# Nanobody design against a bacterial acetyltransferase

Target acetyltransferase: MSEPTEMTTHDPVTVEDLALVIEELEQYRERLLNETVTTAQRAKLSKSKAMSNLEPILAQIDNQLQILRDQQANLSSTH

Starting nanobody, numbered sequentially like the target: EVQLVESGGGVVQPGGSLRLSCVASRIIVENYIMAWYRQTPGNQRDWLATILLGGLTVYADSVKGRFTVSRDNAKNTVYLQMNSLRPEDTALYYCRDLLNGYWGQGTLVTVSS

All structures and binding outcomes here are computed rather than measured.

## Trial 1: Leu52→Arg/Gly101→Ser/Tyr102→Arg

Each trial modifies the parent sequence, the best nanobody so far, and is compared with it. Leu52 in CDR2 packs against target Leu25 and Gln64, while Gly101 and Tyr102 in CDR3 only graze the region around target His10. The predicted effect is strongly negative, and no reliable pose emerges. Placing a charge against target Leu25 may be costly, but the three substitutions cannot be separated.

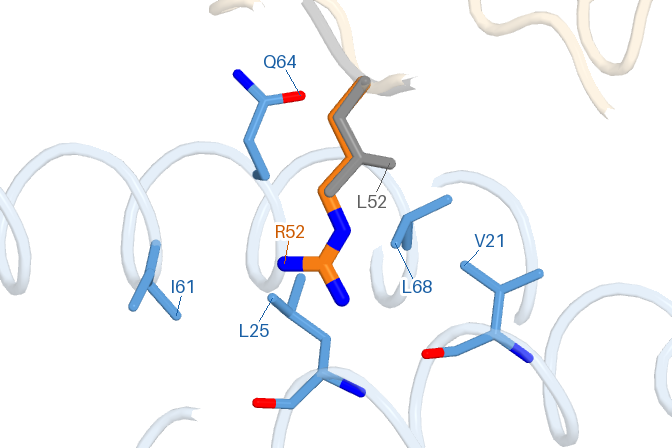
Leu52→Arg overlaid on the parent pose near target Leu25 and Gln64, with the old side chain gray, the new one orange and target residues blue. Here and below, any dashes link polar atoms that lie close in one sampled model; the text goes by what most predictions agree on, which may be fewer bonds.

## Trial 2: Tyr102→Arg

Here the only substitution is at Tyr102, which brushes target His10. The predicted effect is negative. The model finds no dependable pose, and the loss of so light a contact does not explain why.

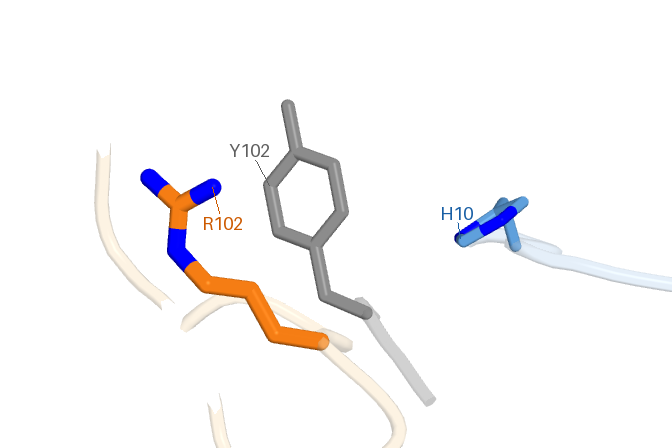
Tyr102→Arg beside target His10.

## Trial 3: Leu56→Val

Leu56 in CDR2 rests against target Ile61. Shortening it has a negative predicted effect and leaves the pose uncertain. Valine is still hydrophobic, but with one carbon fewer it may not reach far enough to pack well.

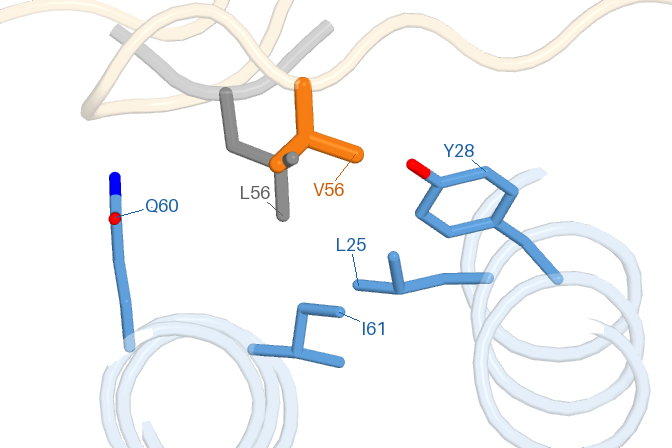
Leu56→Val near target Tyr28 and Ile61.

## Trial 4: Arg96→Met

Arg96 in CDR3 forms a salt bridge with target Asp17 and a hydrogen bond to the backbone of target Asp11. The predicted effect is positive, and this variant becomes the parent sequence.

Met96 packs on target Val13. The nanobody's framework takes over at target Asp17, with a hydrogen bond from Tyr37 and a salt bridge from Arg45, which also bonds to the backbone of target Pro12. The likely benefit is a hydrophobic contact gained without leaving the aspartate unpaired.

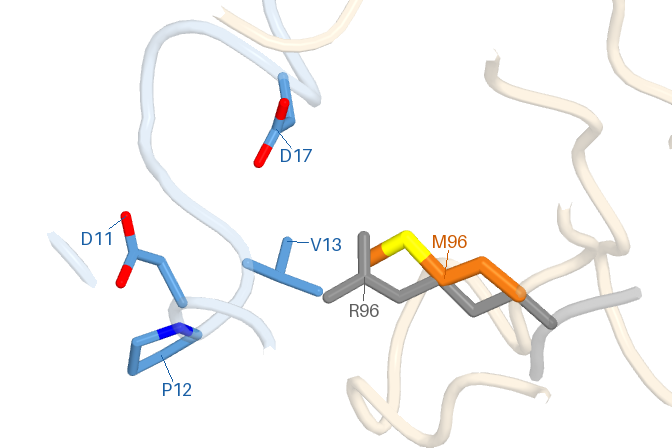
Arg96→Met among target Asp11, Val13 and Asp17.

## Trial 5: Glu30→Ser/Leu56→Ile/Met96→Arg

Glu30 in CDR1 has no lasting target contact, Leu56 now touches target Tyr28 and Ile61, and Met96 covers target Val13. Together the substitutions have a negative predicted effect.

Ser30 stays out of contact, and Ile56 keeps both partners while adding target Gln60. Arg96 recovers its original bonds, but Arg45 loses its own, and Leu98 leaves target Leu18. Undoing the previous gain is the most plausible cause.

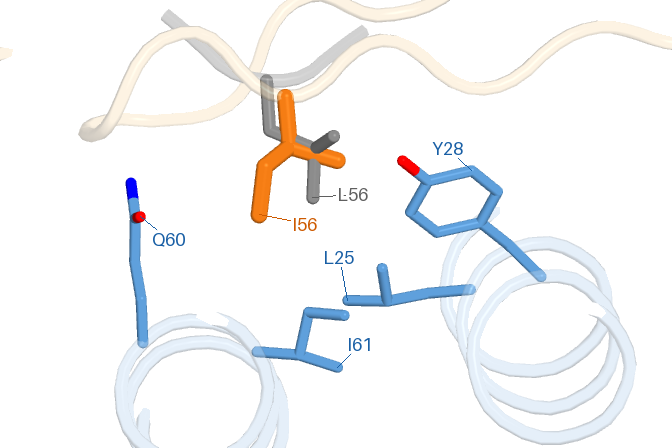
Leu56→Ile near target Tyr28, Gln60 and Ile61.

## Trial 6: Leu53→Asp

Leu53 in CDR2 packs on target Gln64 and hydrogen-bonds to it through the backbone. The predicted effect is strongly negative, with no trustworthy pose. Aspartate has the same backbone groups, so the difficulty may lie in how the surrounding loop, as it stands in this parent, accommodates a short, charged side chain.

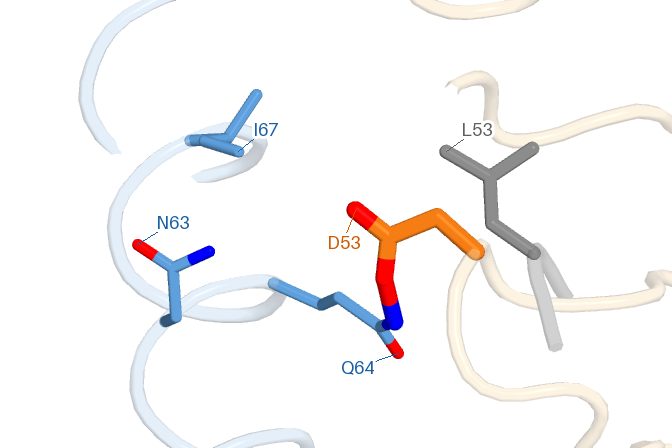
Leu53→Asp near target Asn63, Gln64 and Ile67.

## Trial 7: Leu56→Phe/Val58→Ile/Tyr59→Trp/Met96→Leu

In CDR2, Leu56 contacts target Tyr28 and Ile61, Val58 contacts target Glu24 and Leu25, and Tyr59 skims that same glutamate. Met96 sits on target Val13. For this set, the predicted effect is negative.

Phe56 trades target Tyr28 for Gln60, and Ile58 spreads onto target Val21 and Tyr28. Trp59 and Leu96 behave much like their predecessors, but Tyr37 loses its bond to target Asp17. Extra bulk may disturb the fit even as it adds contacts.

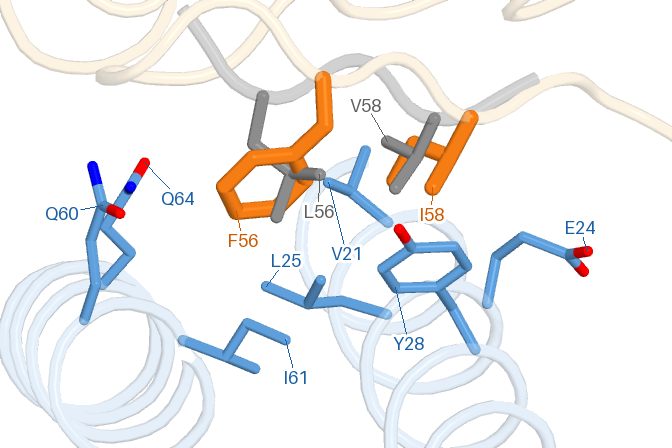
Val58→Ile and Leu56→Phe near target Glu24, Leu25, Tyr28 and Ile61.

## Trial 8: Ile33→Leu/Tyr59→Phe/Leu98→Gln/Leu99→Glu

Ile33 in CDR1 and Tyr59 touch the target only lightly. In CDR3, Leu98 packs on target Leu18 and Val21, while Leu99 packs on target Gln71 and bonds to it through the backbone. The predicted effect is strongly negative, and the pose is unresolved. The two polar replacements in CDR3 are the likeliest cause, since burying them against hydrophobic helix surfaces means stripping away their water.

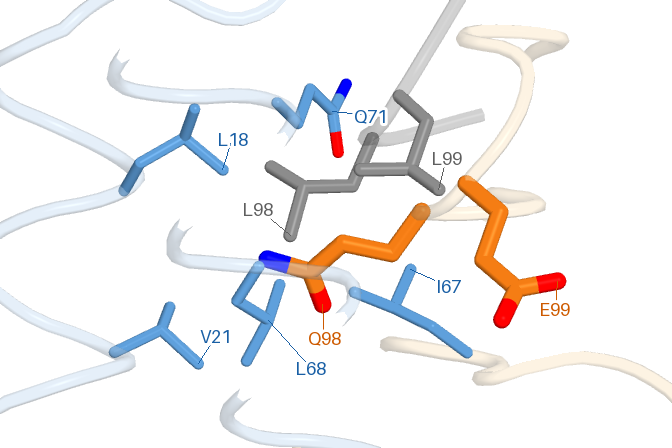
Leu98→Gln and Leu99→Glu near target Leu18, Val21 and Gln71.

## Trial 9: Tyr32→Asn/Leu56→Pro/Met96→Arg

Tyr32 in CDR1 makes no steady contact, Leu56 lies against target Tyr28 and Ile61, and Met96 against target Val13. A strongly negative effect is predicted, without a credible pose. Proline restricts the backbone and removes its amide hydrogen, which could distort CDR2, and the return of Arg96 probably adds to the loss.

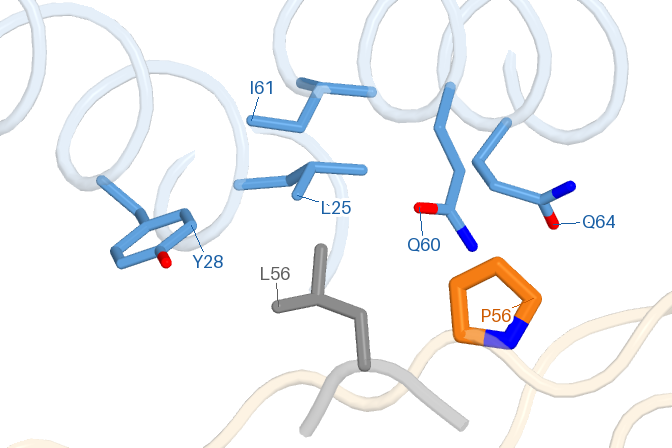
Leu56→Pro near target Tyr28 and Ile61.

## Trial 10: Leu99→Gln

Leu99 meets target Gln71 through both packing and a backbone hydrogen bond. Glutamine here has a negative predicted effect.

The pose shifts, with Gln99 lying on target Ile67 instead. Ile33 gains packing, but Tyr37 loses target Asp17 and Val58 loses target Glu24. Leucine may help hold the whole nanobody in register.

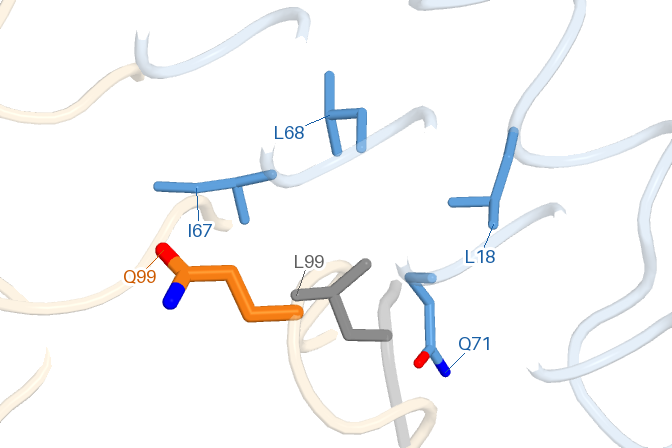
Leu99→Gln near target Ile67, Leu68 and Gln71.

## Trial 11: Leu56→Ile/Leu98→Trp/Tyr102→Arg

Leu56 packs on target Tyr28 and Ile61, and Leu98 on target Leu18 and Val21. Tyr102 has no stable contact in this parent. The predicted effect is positive, so all three substitutions are carried forward.

Ile56 keeps the same partners. Trp98 extends to target Val13 and Asp17 and hydrogen-bonds to target Gln71, while Arg102 packs on target His10. These gains appear to outweigh the loss of Arg45's bonds. The larger ring at 98 is an attractive explanation, though it is not tested alone. Arg102, unfavorable in trial 2, is acceptable in this setting.

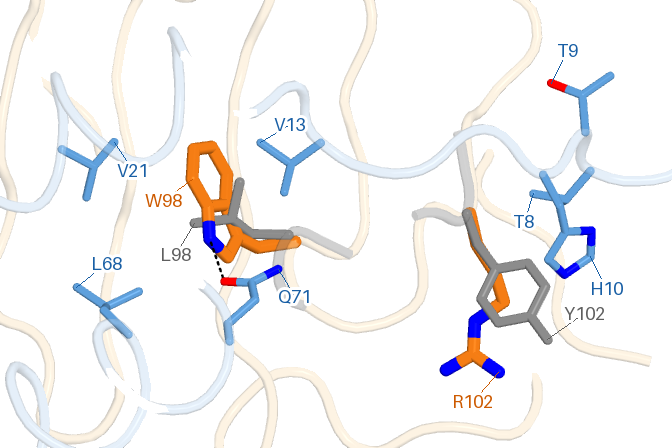
Leu98→Trp and Tyr102→Arg near target His10, Val13, Val21 and Gln71.

## Trial 12: Ile33→Trp/Leu53→Asp/Gly54→Leu

Ile33 grazes target Gln64, Ile67 and Leu68, Leu53 packs on and bonds to target Gln64, and Gly54 has no persistent contact. The combination's predicted effect is strongly negative, and no pose is well supported. Asp53 is a suspect after trial 6, but two enlarged side chains arrive with it, so the cause stays open.

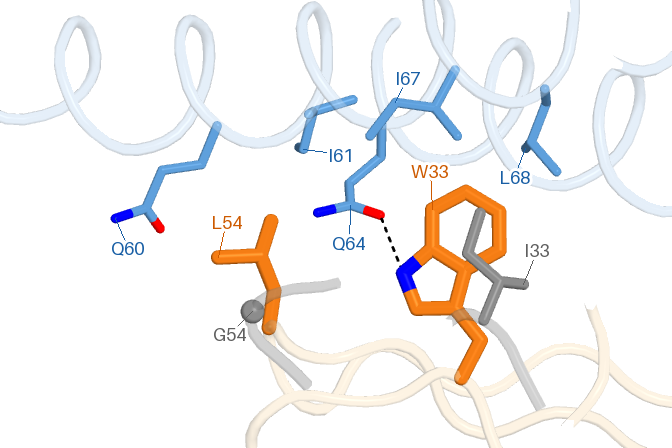
Ile33→Trp and Gly54→Leu near target Gln60, Gln64, Ile67 and Leu68.

## Trial 13: Glu30→Ser/Ile33→Trp/Gly54→Ser/Trp98→Phe

Glu30 and Gly54 lack steady contacts, and Ile33 only just reaches the target. Trp98 spans target Val13, Asp17, Leu18 and Val21 and bonds to target Gln71. The predicted effect is positive, making this the new parent sequence.

Trp33 packs on target Gln64, Ile67 and Leu68. Ser54 touches target Gln60 and hydrogen-bonds to target Gln64, which Leu53 largely releases. Phe98 keeps the three hydrophobic partners, Leu99 regains its backbone bond to target Gln71, and Ser30 remains free. Fuller coverage of the helix by Trp33 plausibly contributes, although the credit belongs to the set.

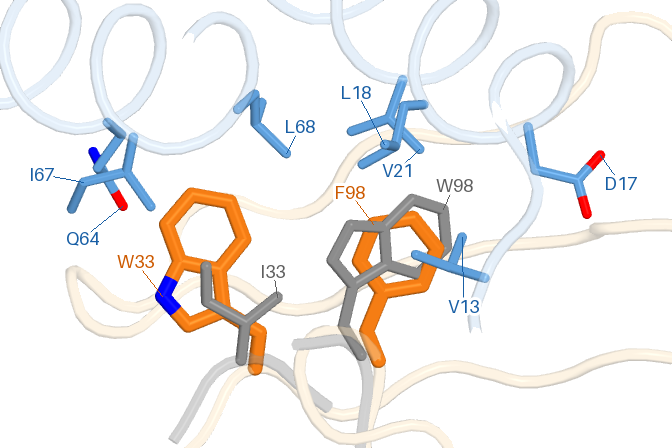
Trp98→Phe and Ile33→Trp near target Val13, Leu18, Val21, Ile67 and Leu68.

## Trial 14: Leu52→Tyr/Ile56→Val/Val58→Ala/Leu99→Val

All four positions touch target helices: Leu52 at Leu25 and Gln64, Ile56 at Tyr28 and Ile61, Val58 at Glu24 and Leu25, and Leu99 at Gln71. The prediction is for a strongly negative effect, with no settled pose. Three side chains shrink while one grows, perhaps leaving gaps alongside crowding. Valine at 56 was also unfavorable alone.

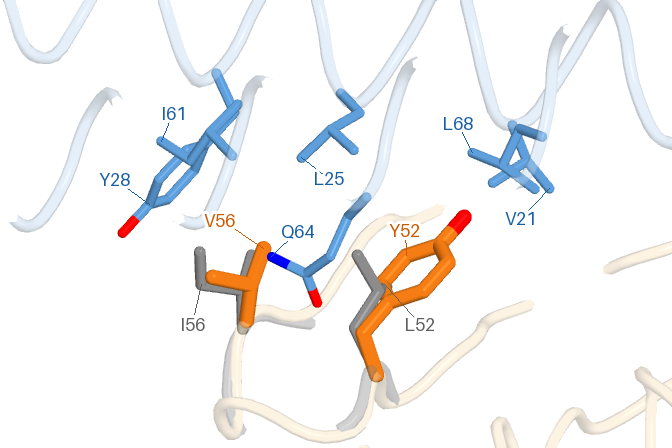
Ile56→Val and Leu52→Tyr overlaid on the parent pose near target Leu25, Tyr28 and Ile61.

## Trial 15: Ile28→Asp/Leu53→Asp/Ser54→Leu

Ile28 in CDR1 has no regular contact, Leu53 now only brushes target Gln64, and Ser54 bonds to that glutamine while touching target Gln60. Here the predicted effect is positive, and the parent sequence takes on all three substitutions.

Asp53 restores packing and the backbone bond to target Gln64, although Leu52 loses contact with it. Leu54 packs on target Gln60, and Asp28 makes no steady contact. Trp33, Asp53 and Leu54 also occurred together in trial 12, which differs from this design only at 28, 30 and 98. Their value therefore seems to depend on those positions, in a way the contacts do not explain.

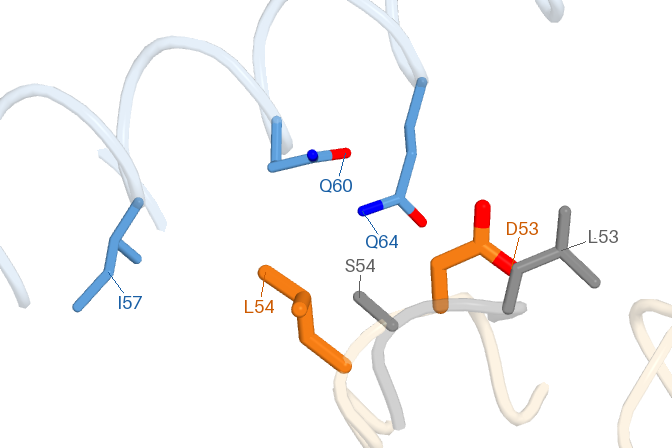
Ser54→Leu and Leu53→Asp near target Gln60 and Gln64.

## Trial 16: Tyr59→Asn/Phe98→Ile/Gly101→His

Tyr59 skims target Glu24, Phe98 covers target Val13, Leu18 and Val21, and Gly101 forms a backbone-to-backbone hydrogen bond with target Asp11. The predicted effect is strongly negative, and the nanobody cannot be placed reliably. Isoleucine may fill the hydrophobic patch less well, and a side chain at 101 may obstruct the close backbone approach.

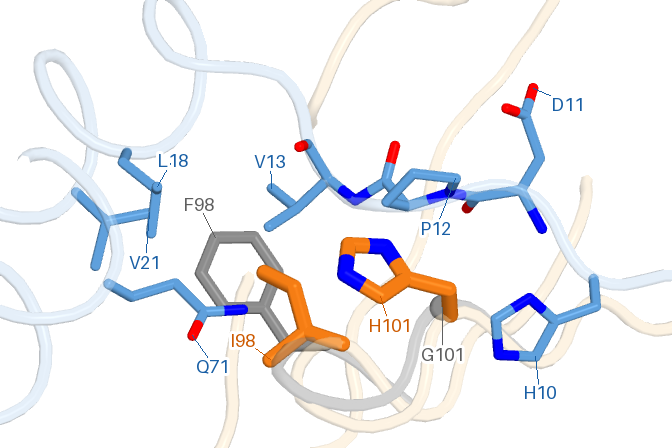
Phe98→Ile and Gly101→His overlaid on the parent pose near target Asp11, Val13, Leu18 and Val21.

## Trial 17: Val58→Gly

Val58 packs against target Glu24. Removing its side chain has a strongly negative predicted effect. The nanobody adopts a different pose, in which Gly58 just grazes target Ile57. Valine probably supplies both packing and local stiffness that glycine cannot.

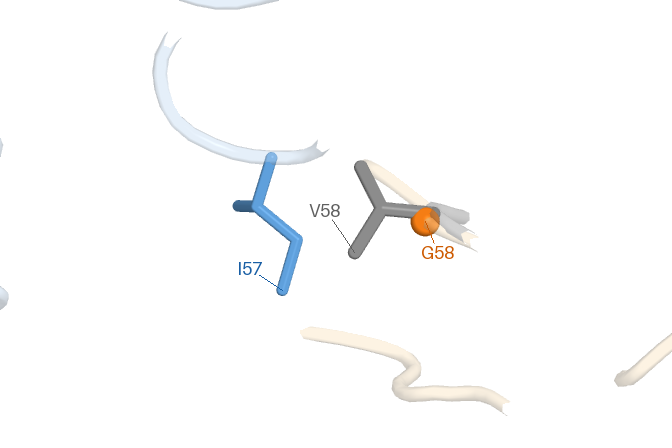
Val58→Gly near target Ile57, with the parent nanobody overlaid on the new pose.

## What the predictions favor

The best design comes from trial 15 and combines the substitutions of trials 4, 11, 13 and 15. Its interface is modelled with confidence, and its predicted improvement over the start is large.

Final nanobody: EVQLVESGGGVVQPGGSLRLSCVASRIDVSNYWMAWYRQTPGNQRDWLATILDLGITVYADSVKGRFTVSRDNAKNTVYLQMNSLRPEDTALYYCMDFLNGRWGQGTLVTVSS

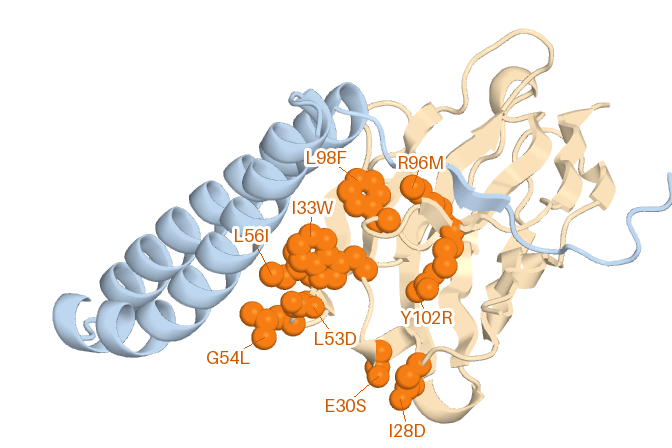
The final complex, with the target pale blue, the nanobody pale orange and side chains that differ from the start as orange spheres.

The predictions favor hydrophobic coverage of the target's helices and the adjoining loop. Methionine at 96 and an aromatic ring at 98 cover target Val13, Leu18 and Val21. Trp33 covers target Ile67 and Leu68, and framework Trp47 lies on target Leu20, Val21 and Glu24. Along CDR2, the preferred side chains are aliphatic: leucine at 52, leucine or isoleucine at 56, and valine at 58.

Polar contacts complete the modelled interface. The backbones of Asp53 and Leu99 bond to target Gln64 and Gln71, Tyr37 bonds to target Asp17, and Arg45 and Lys64 form salt bridges with target Asp11 and Glu24, respectively. Gly101 and Trp103 pair backbone to backbone with the target's short strand at Thr9 to Asp11.

The predictions argue against shortening 56 or 58, restoring arginine at 96, or replacing Leu99 with a polar residue. Less certainly, since these were tried only in groups, they disfavor bulky or charged residues at 52, polar ones at 98 and any side chain at 101. Asp53 and Arg102 are favored only in combination, as each is unfavorable when introduced alone into an earlier parent.